# A minibinder at the surface of a Proteus YnfC family lipoprotein

The surface this binder covers combines a helix, several β-strands and the neighbouring loops of a YnfC family lipoprotein from Proteus. Aromatic and aliphatic side chains line its middle, with charged ones around the rim. The 91-residue minibinder meets it mainly through its second and third helices.

Target sequence: MKTIIMVSVFVLNLFSVNAEAKSNYTFEELEQMIHDGNKIPDSKTPVLSKFYSFDSPFKECRKGADVVIENAKGMFPVVIDIDNEKEKHFKFRAAQLRDVFTLECVNDEQRVYNAEYK

Starting binder: SEEEEKKEAKKELAEEIAELEEVADVLAELAEKYGSVSVQHLWLFAVFVLDYAEKVKNDPNASVEEIRKAIKQLKGLPAKTIKYIEKFLAQ

The two are predicted to dock like this:
Amino acid sequence: MKTIIMVSVFVLNLFSVNAEAKSNYTFEELEQMIHDGNKIPDSKTPVLSKFYSFDSPFKECRKGADVVIENAKGMFPVVIDIDNEKEKHFKFRAAQLRDVFTLECVNDEQRVYNAEYK
Amino acid sequence: SEEEEKKEAKKELAEEIAELEEVADVLAELAEKYGSVSVQHLWLFAVFVLDYAEKVKNDPNASVEEIRKAIKQLKGLPAKTIKYIEKFLAQ
């Protein structure tokens, strides 16, 4: 009988955790997500008009990423998703209220894009 | 009234947009002239910040709170960008 009661409470808590998805977020929500788990909500696939790709040596792309991060600091929540110099892969996101700025360096290619949250 | 407060906030957001647009134009010119990856990255960041700010300004359903948060995100960005431009040109 006690085991059945604990299972019921656990199941109810699981249903409570499955809140609906949001299309925009407050600054405080985004900061909390980064603080708690170094992440922000997933975004949609960017449309082609909001996606830019260029050839650039990884070191130049990586240096440019630091410049943008420094300019965003204090005004936009920033998360570093990937930081692997050995694999030549760097990715960060800067959170806006309705969408996400992404800059990614992959080998000698840089990708810069913007997309709305899911 | 809330409608008057929203109107005033959107006017302020429009002023912040205009200020960032001027700086973004400078970034575009410098990126082309010098071929700098860092300047190009800052330019694209400004373009995308402007894109989201325009969405908020033009949304009749945006709350006063959301408009004020957008203003807060834009308000310091031109000054920080100008500071970087000055350092870039001095090197």

All structures here are computed, as is every judgement of whether a change strengthens, weakens or preserves binding; nothing is measured. Each variant is built from the best design so far, called the reference, and compared with it. A variant is carried forward only if it ranks better. Changes are always in the binder.

## The middle of helix 2

The first variant changes Phe45 to Asp, and its predicted annotation is strongly affinity-reducing. Phe45 sits among the target's Val68, Ala72, Phe76 and Phe101. Asp instead hydrogen-bonds to target Asn71, and the binder adopts a different pose. A small, charged side chain probably cannot fill this hydrophobic pocket or tolerate burial in it.

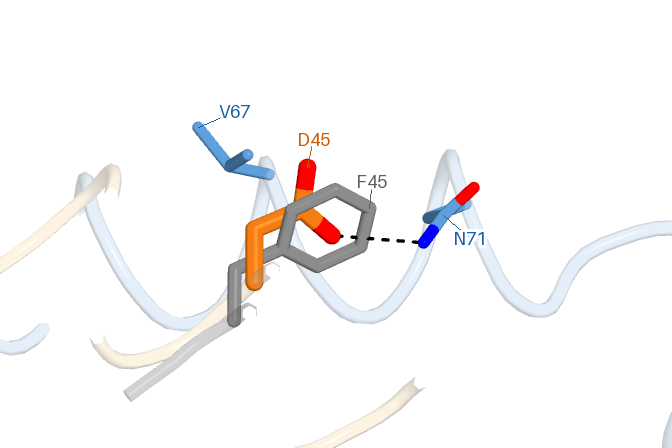
Phe45 to Asp near target Val67 and Asn71, with the old binder laid onto the new pose; the old side chain is gray, the new one orange and the target's residues blue. Throughout, dashed lines are the polar contacts of just the one model drawn; only those that persist from model to model count as bonds in the text.

The next variant combines Phe48 to Trp, Tyr52 to Phe, Ala62 to Ile and Lys75 to Ala. This form is predicted to grip the target less tightly. Phe48 lies against the target's Lys50, Tyr52, Phe101 and Val112 to Asn114. Trp keeps Phe101 and Asn114 but shifts toward Phe76 and Ala94 to Gln96, and hydrogen-bonds to Asp99. Binder Phe52 adds target Leu97, while positions 62 and 75 lose marginal contacts. The larger ring may fit the strands poorly, but no change is isolated.

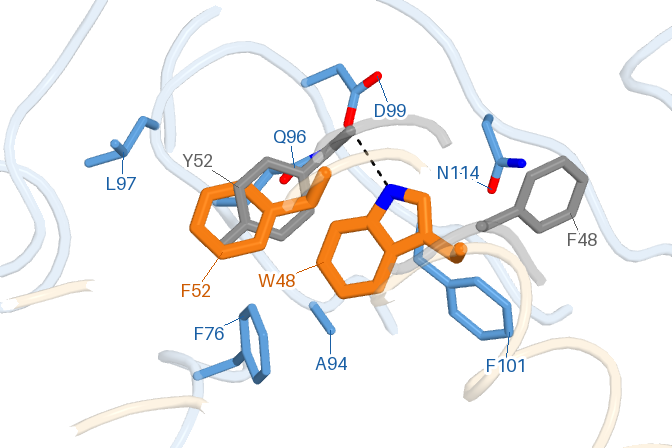
Phe48 to Trp and Tyr52 to Phe, with target Phe76, Gln96, Leu97, Asp99, Phe101 and Asn114.

## Where helix 3 meets the target

Under Leu77 to Thr, predicted binding is essentially unaffected. Leu rests against target Asn71 and Met75, which the shorter Thr only grazes, so these contacts seem to contribute little.

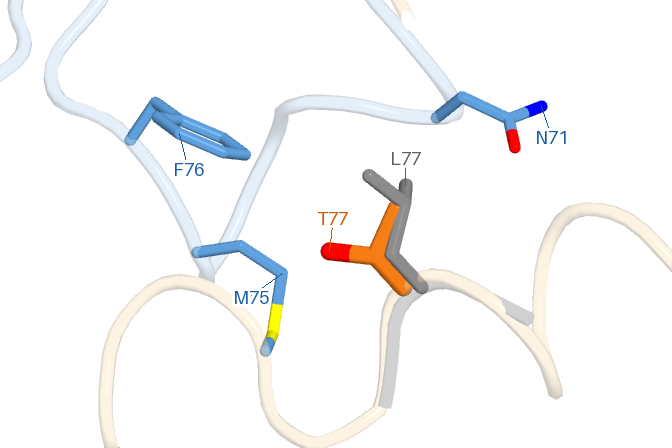
Leu77 to Thr beside target Asn71, Met75 and Phe76.

For modelled binding, Gln73 to Ala is detrimental. Ala still touches target Phe76 but cannot make Gln's hydrogen bond to the backbone of Met75. Binder Thr81 also loses its backbone hydrogen bond to target Asn71. The Gln amide plausibly helps hold helix 3 against this loop.

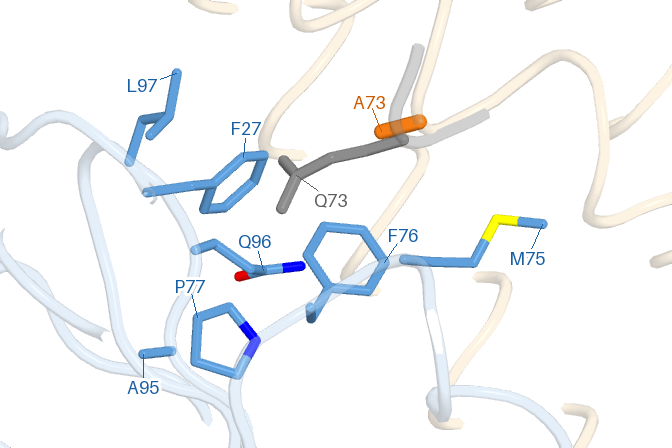
Gln73 to Ala, with target Met75, Phe76 and surrounding residues.

## Along helix 2

Changing Phe45 to Arg earns a predicted annotation of strongly affinity-reducing. The pose changes, and Arg lies against target Val67 and Asn71, away from the pocket's aromatic residues. As with Asp, the cost of burying a charge is a likely cause.

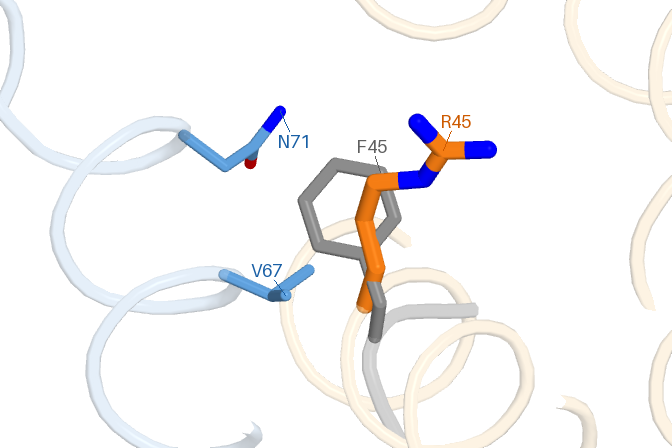
Phe45 to Arg near target Val67 and Asn71, with the old binder laid onto the new pose.

With Gln40 to Gly, Leu42 to Glu, Phe48 to Asn and Glu66 to Tyr, the binder is expected to grip far less tightly. No reliable pose emerges, so only the old contacts can be described. On the target, Gln40 meets Phe54 and Gln110, Leu42 covers Val67, Val68 and Asn71, Phe48 covers the strands, and Glu66 forms a salt bridge with Arg98. Any of these could be missed.

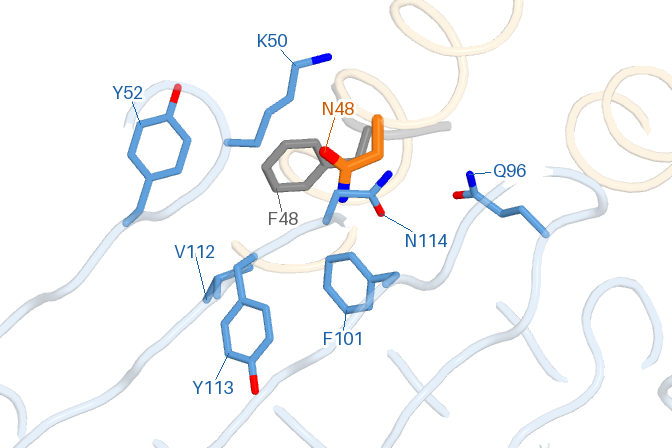
Phe48 to Asn laid onto the earlier pose, among target Lys50, Tyr52, Phe101 and Val112 to Asn114.

## The end of helix 2

Under Val56 to Met, predicted binding is much worse. Val only brushes target Arg98, whereas Met reaches Leu97. Binder Glu66 and Lys69 lose their salt bridges to target Arg98 and Glu28, and binder Ser38 leaves target Val67. Despite some new contacts elsewhere, the long side chain may unsettle the way the binder sits.

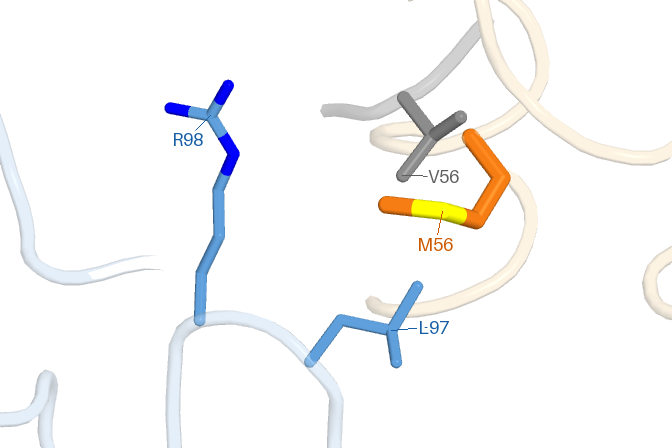
Val56 to Met beside target Leu97 and Arg98.

For computed binding, Val56 to Leu is neutral. Like Val, Leu stays at the fringe of target Arg98, and the Glu66 salt bridge survives. Some extra bulk is evidently tolerated, which suggests that Met's problem is its reach.

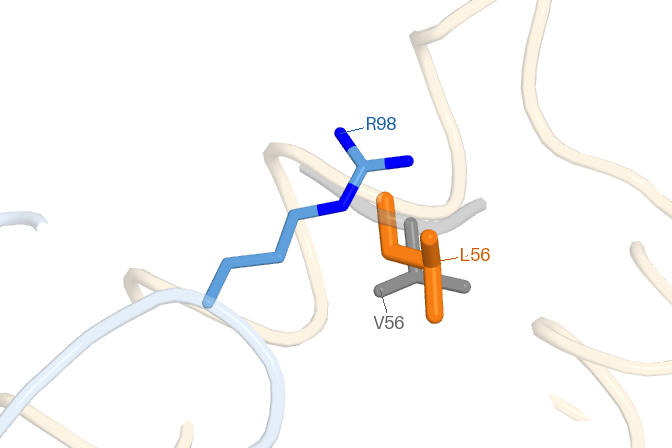
Val56 to Leu beside target Arg98.

## The strands and the hydrophobic pocket

For Leu44 to Tyr, the predicted annotation is affinity-neutral. Both side chains lie against the target's Tyr52, Phe54 and Val112. This patch appears to accept an aliphatic or an aromatic partner equally well.

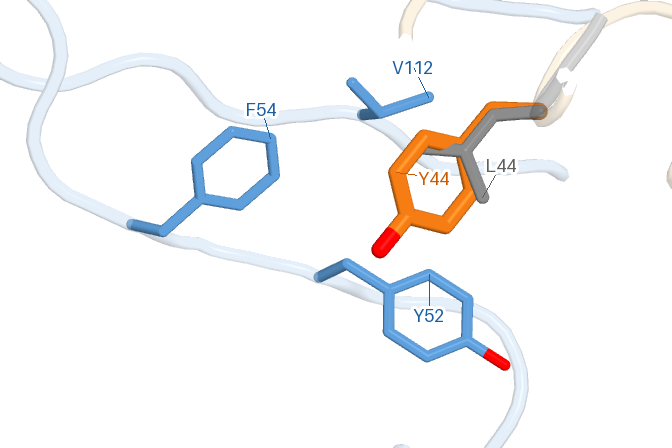
Leu44 to Tyr against target Tyr52, Phe54 and Val112.

A form carrying Gln40 to Asn, Leu44 to Gln, Phe45 to Ala and Lys55 to Arg is predicted to grip far less tightly. Its placement is uncertain. The changes shorten the partner of target Gln110, put a polar group on the strand patch, remove the pocket's ring, and alter the partner of target Asp99 and Glu116. Losing the ring is a reasonable suspect, though this variant cannot establish that.

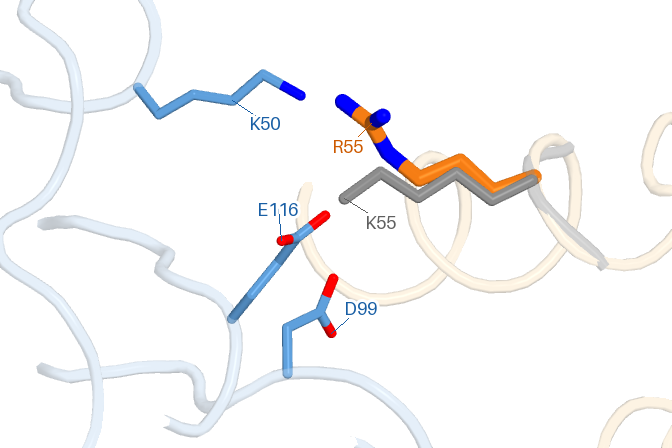
Lys55 to Arg laid onto the earlier pose, with target Lys50, Asp99 and Glu116.

Under Phe45 to Ile, modelled binding is much worse, and the binder finds no dependable position. Ile is hydrophobic, so charge cannot be the whole explanation at this site. Smaller and branched close to the backbone, it probably cannot replace a flat ring between target Val68, Phe76 and Phe101.

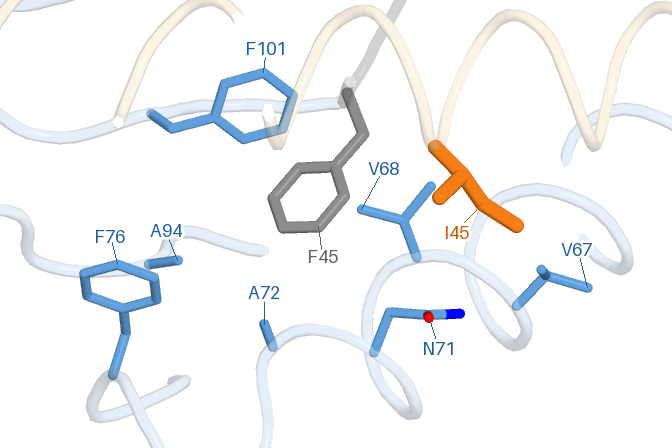
Phe45 to Ile, with target Val68, Ala72, Phe76 and Phe101.

The combination of Phe45 to Leu, Asp51 to Leu, Glu66 to Gln and Leu74 to Tyr is predicted to be highly detrimental. Again the pose is unresolved. Besides the ring, the binder gives up the charges that pair with target Lys50 and Arg98, while Leu74 has no stable target contact to lose. The individual effects cannot be separated.

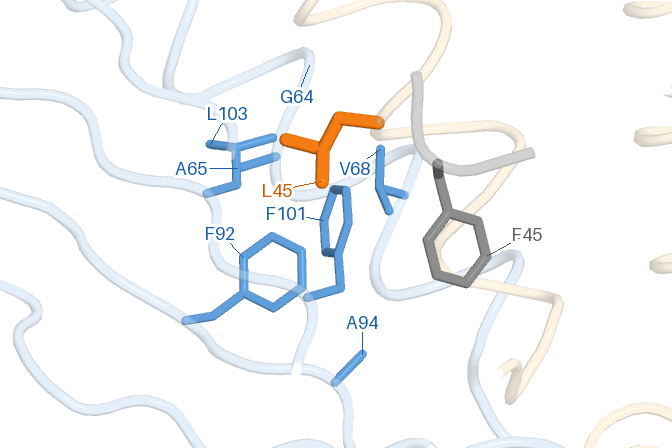
Phe45 to Leu laid onto the earlier pose, near target Val68, Ala94, Phe101 and Leu103.

## The start of helix 2 and the rim

For His41 to Leu, the predicted annotation is affinity-enhancing. His sits among target Cys61, Gly64, Leu103 and Gln110, and hydrogen-bonds to Gln110. Leu gives up that bond and the Cys61 contact but keeps the other neighbours. A nonpolar side chain may suit this recess between helix and strand better, since burying His costs it favourable interactions with water. This variant becomes the reference.

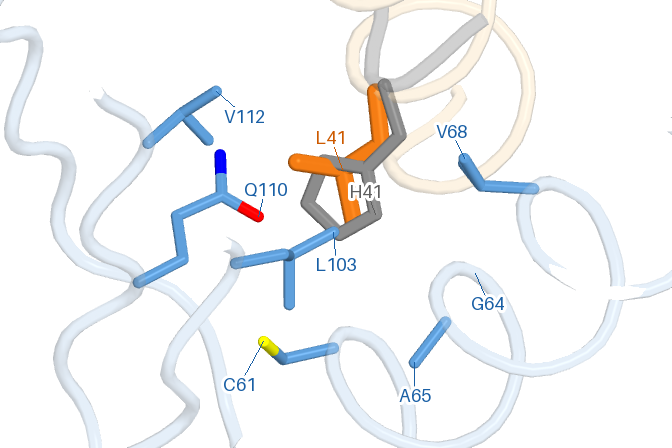
His41 to Leu among target Cys61, Gly64, Leu103 and Gln110.

The form with Leu41 to Ile, Asp51 to Pro, Val56 to Ala and Asp59 to Val is expected to grip far less tightly. It yields no trustworthy pose. The changes reshape the side chain in the recess, trim a contact with target Arg98, and remove salt bridges to target Lys50 and Arg98. Proline may also distort helix 2, but the cause remains open.

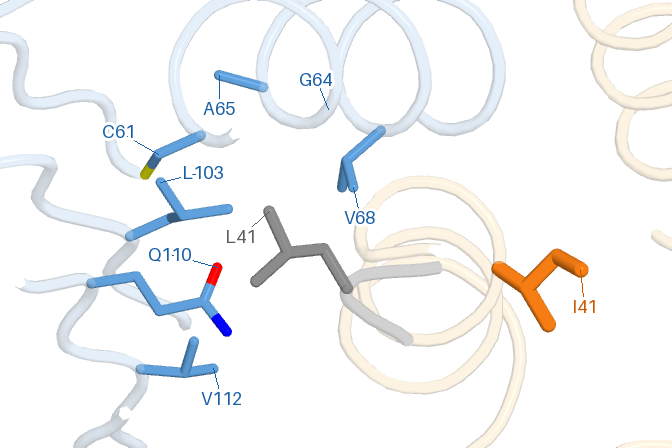
Leu41 to Ile laid onto the earlier pose, near target Gly64, Leu103 and Gln110.

Under Lys69 to Ile, on helix 3, predicted binding is about the same. Ile keeps Lys's contact with target Leu97 and adds Phe27. The extra hydrophobic contact brings no clear gain, and the change is set aside.

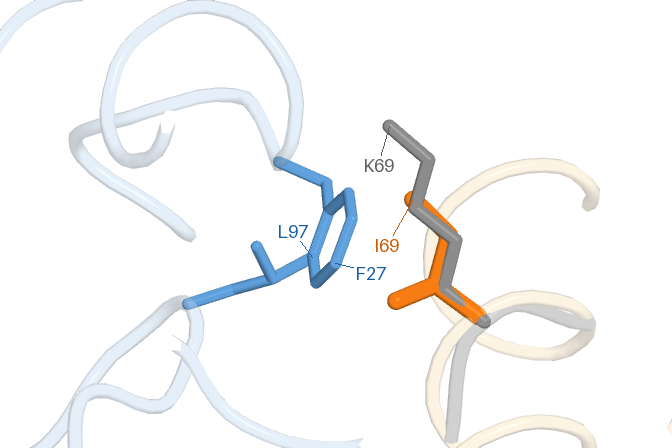
Lys69 to Ile near target Phe27 and Leu97, with the old binder laid onto the new pose.

For modelled binding, Gln40 to Leu is neutral. Leu stays against target Phe54 but loses the hydrogen bond to Gln110, while binder Lys55 gains a salt bridge to target Glu116. The hydrogen bond seems dispensable, and the reference stands.

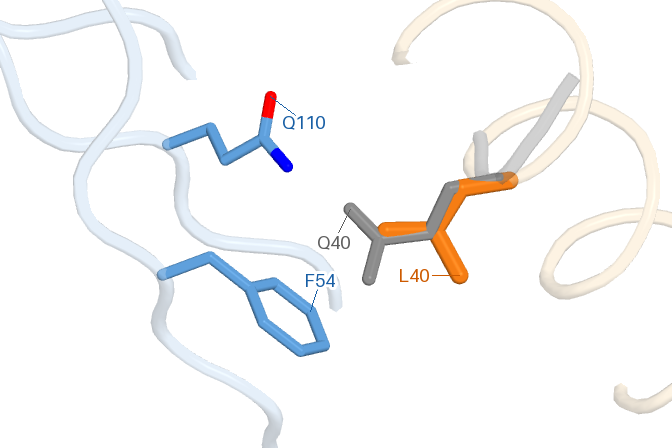
Gln40 to Leu beside target Phe54 and Gln110.

Together, Val37 to Lys, Gln40 to Tyr, Leu41 to Asp and Lys80 to Leu receive a predicted annotation of affinity-reducing. Lys37 trades contact with target Glu60 for a hydrogen bond to Gln110, and Tyr40 keeps only Phe54. Asp41 also bonds to Gln110 but leaves Leu103. Leu80 cannot make Lys's hydrogen bonds to the backbone of target Glu70, Asn71 and Lys73. Their loss or the charge in the recess could each contribute.

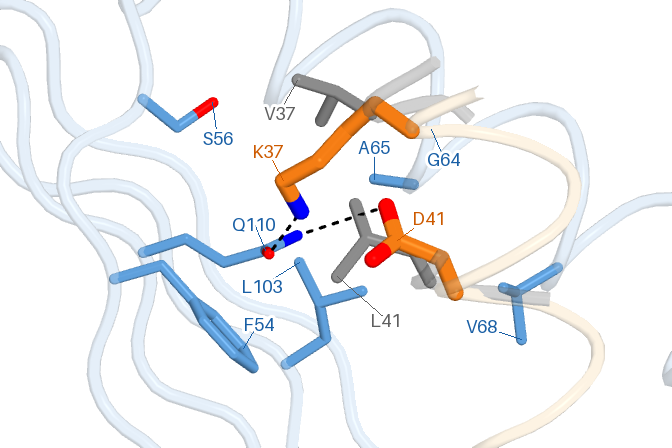
Leu41 to Asp and Val37 to Lys, with target Phe54, Gly64, Leu103 and Gln110.

The form carrying Gln40 to Leu, Lys69 to Ile, Lys72 to Leu and Pro78 to Arg is predicted to grip more tightly, and becomes the reference. Leu40 and Ile69 keep target Phe54 and Leu97, respectively. Position 72 still only skims target Met75, and position 78 has no lasting target contact. Elsewhere, binder Phe45 gains target Ala94, and binder Tyr52 shifts from target Leu97 to Arg98 and Asp99.

These contacts do not clearly explain the gain. The changes at 40 and 69 are each neutral alone, so the other two, or the combination, may be responsible. Replacing a proline could steady helix 3, but that is untested in isolation.

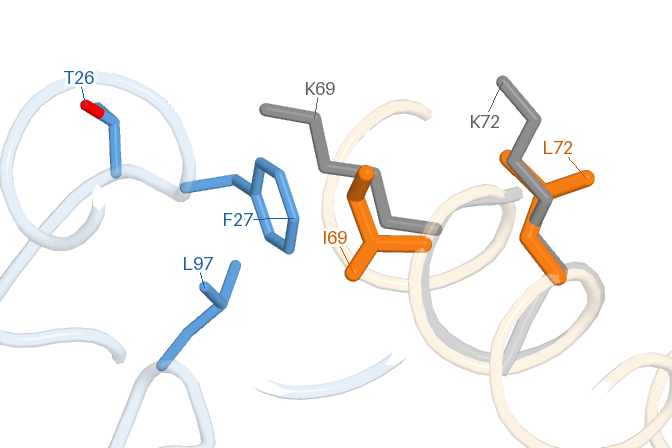
Lys69 to Ile and Lys72 to Leu, with target Thr26, Phe27 and Leu97.

## The whole interface

The best design carries His41 to Leu, Gln40 to Leu, Lys69 to Ile, Lys72 to Leu and Pro78 to Arg. It is predicted to bind far better than the start, with a confidently modelled interface.

Final binder: SEEEEKKEAKKELAEEIAELEEVADVLAELAEKYGSVSVLLLWLFAVFVLDYAEKVKNDPNASVEEIRIAILQLKGLRAKTIKYIEKFLAQ

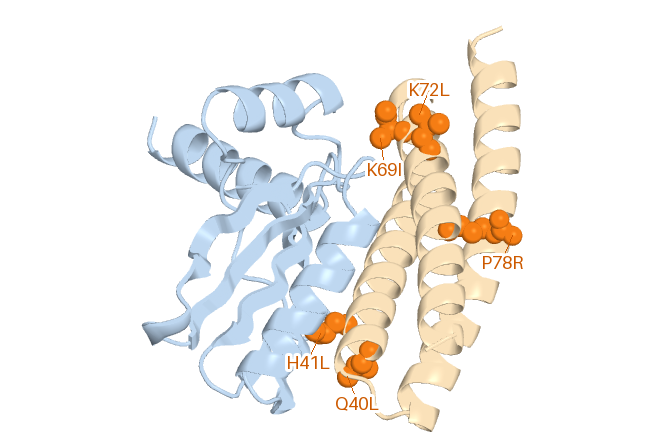
The final complex, with the target pale blue, the binder pale orange and side chains that differ from the start as orange spheres.

The predictions favor a hydrophobic face on helix 2, centred on Phe45 in the pocket formed by target Val68, Ala72, Phe76 and Phe101. They prefer Leu to His at binder position 41 and accept Leu or Tyr at 44. Phe48 is worth keeping against the strands, although it is only ever changed alongside other residues. Positions 40, 69 and 77 tolerate the single changes tried.

Around this core, the predictions favor Gln73 for its hydrogen bond to the target backbone. With less direct evidence, they also support Lys80's backbone bonds and the salt bridges from binder Asp51 to target Lys50, Lys55 to target Asp99, and Asp59 and Glu66 to target Arg98. They argue against charged or smaller aliphatic residues at 45 and against Met at 56, where Val or Leu serves, and they suggest caution with a charge at 41 or a proline within helix 2.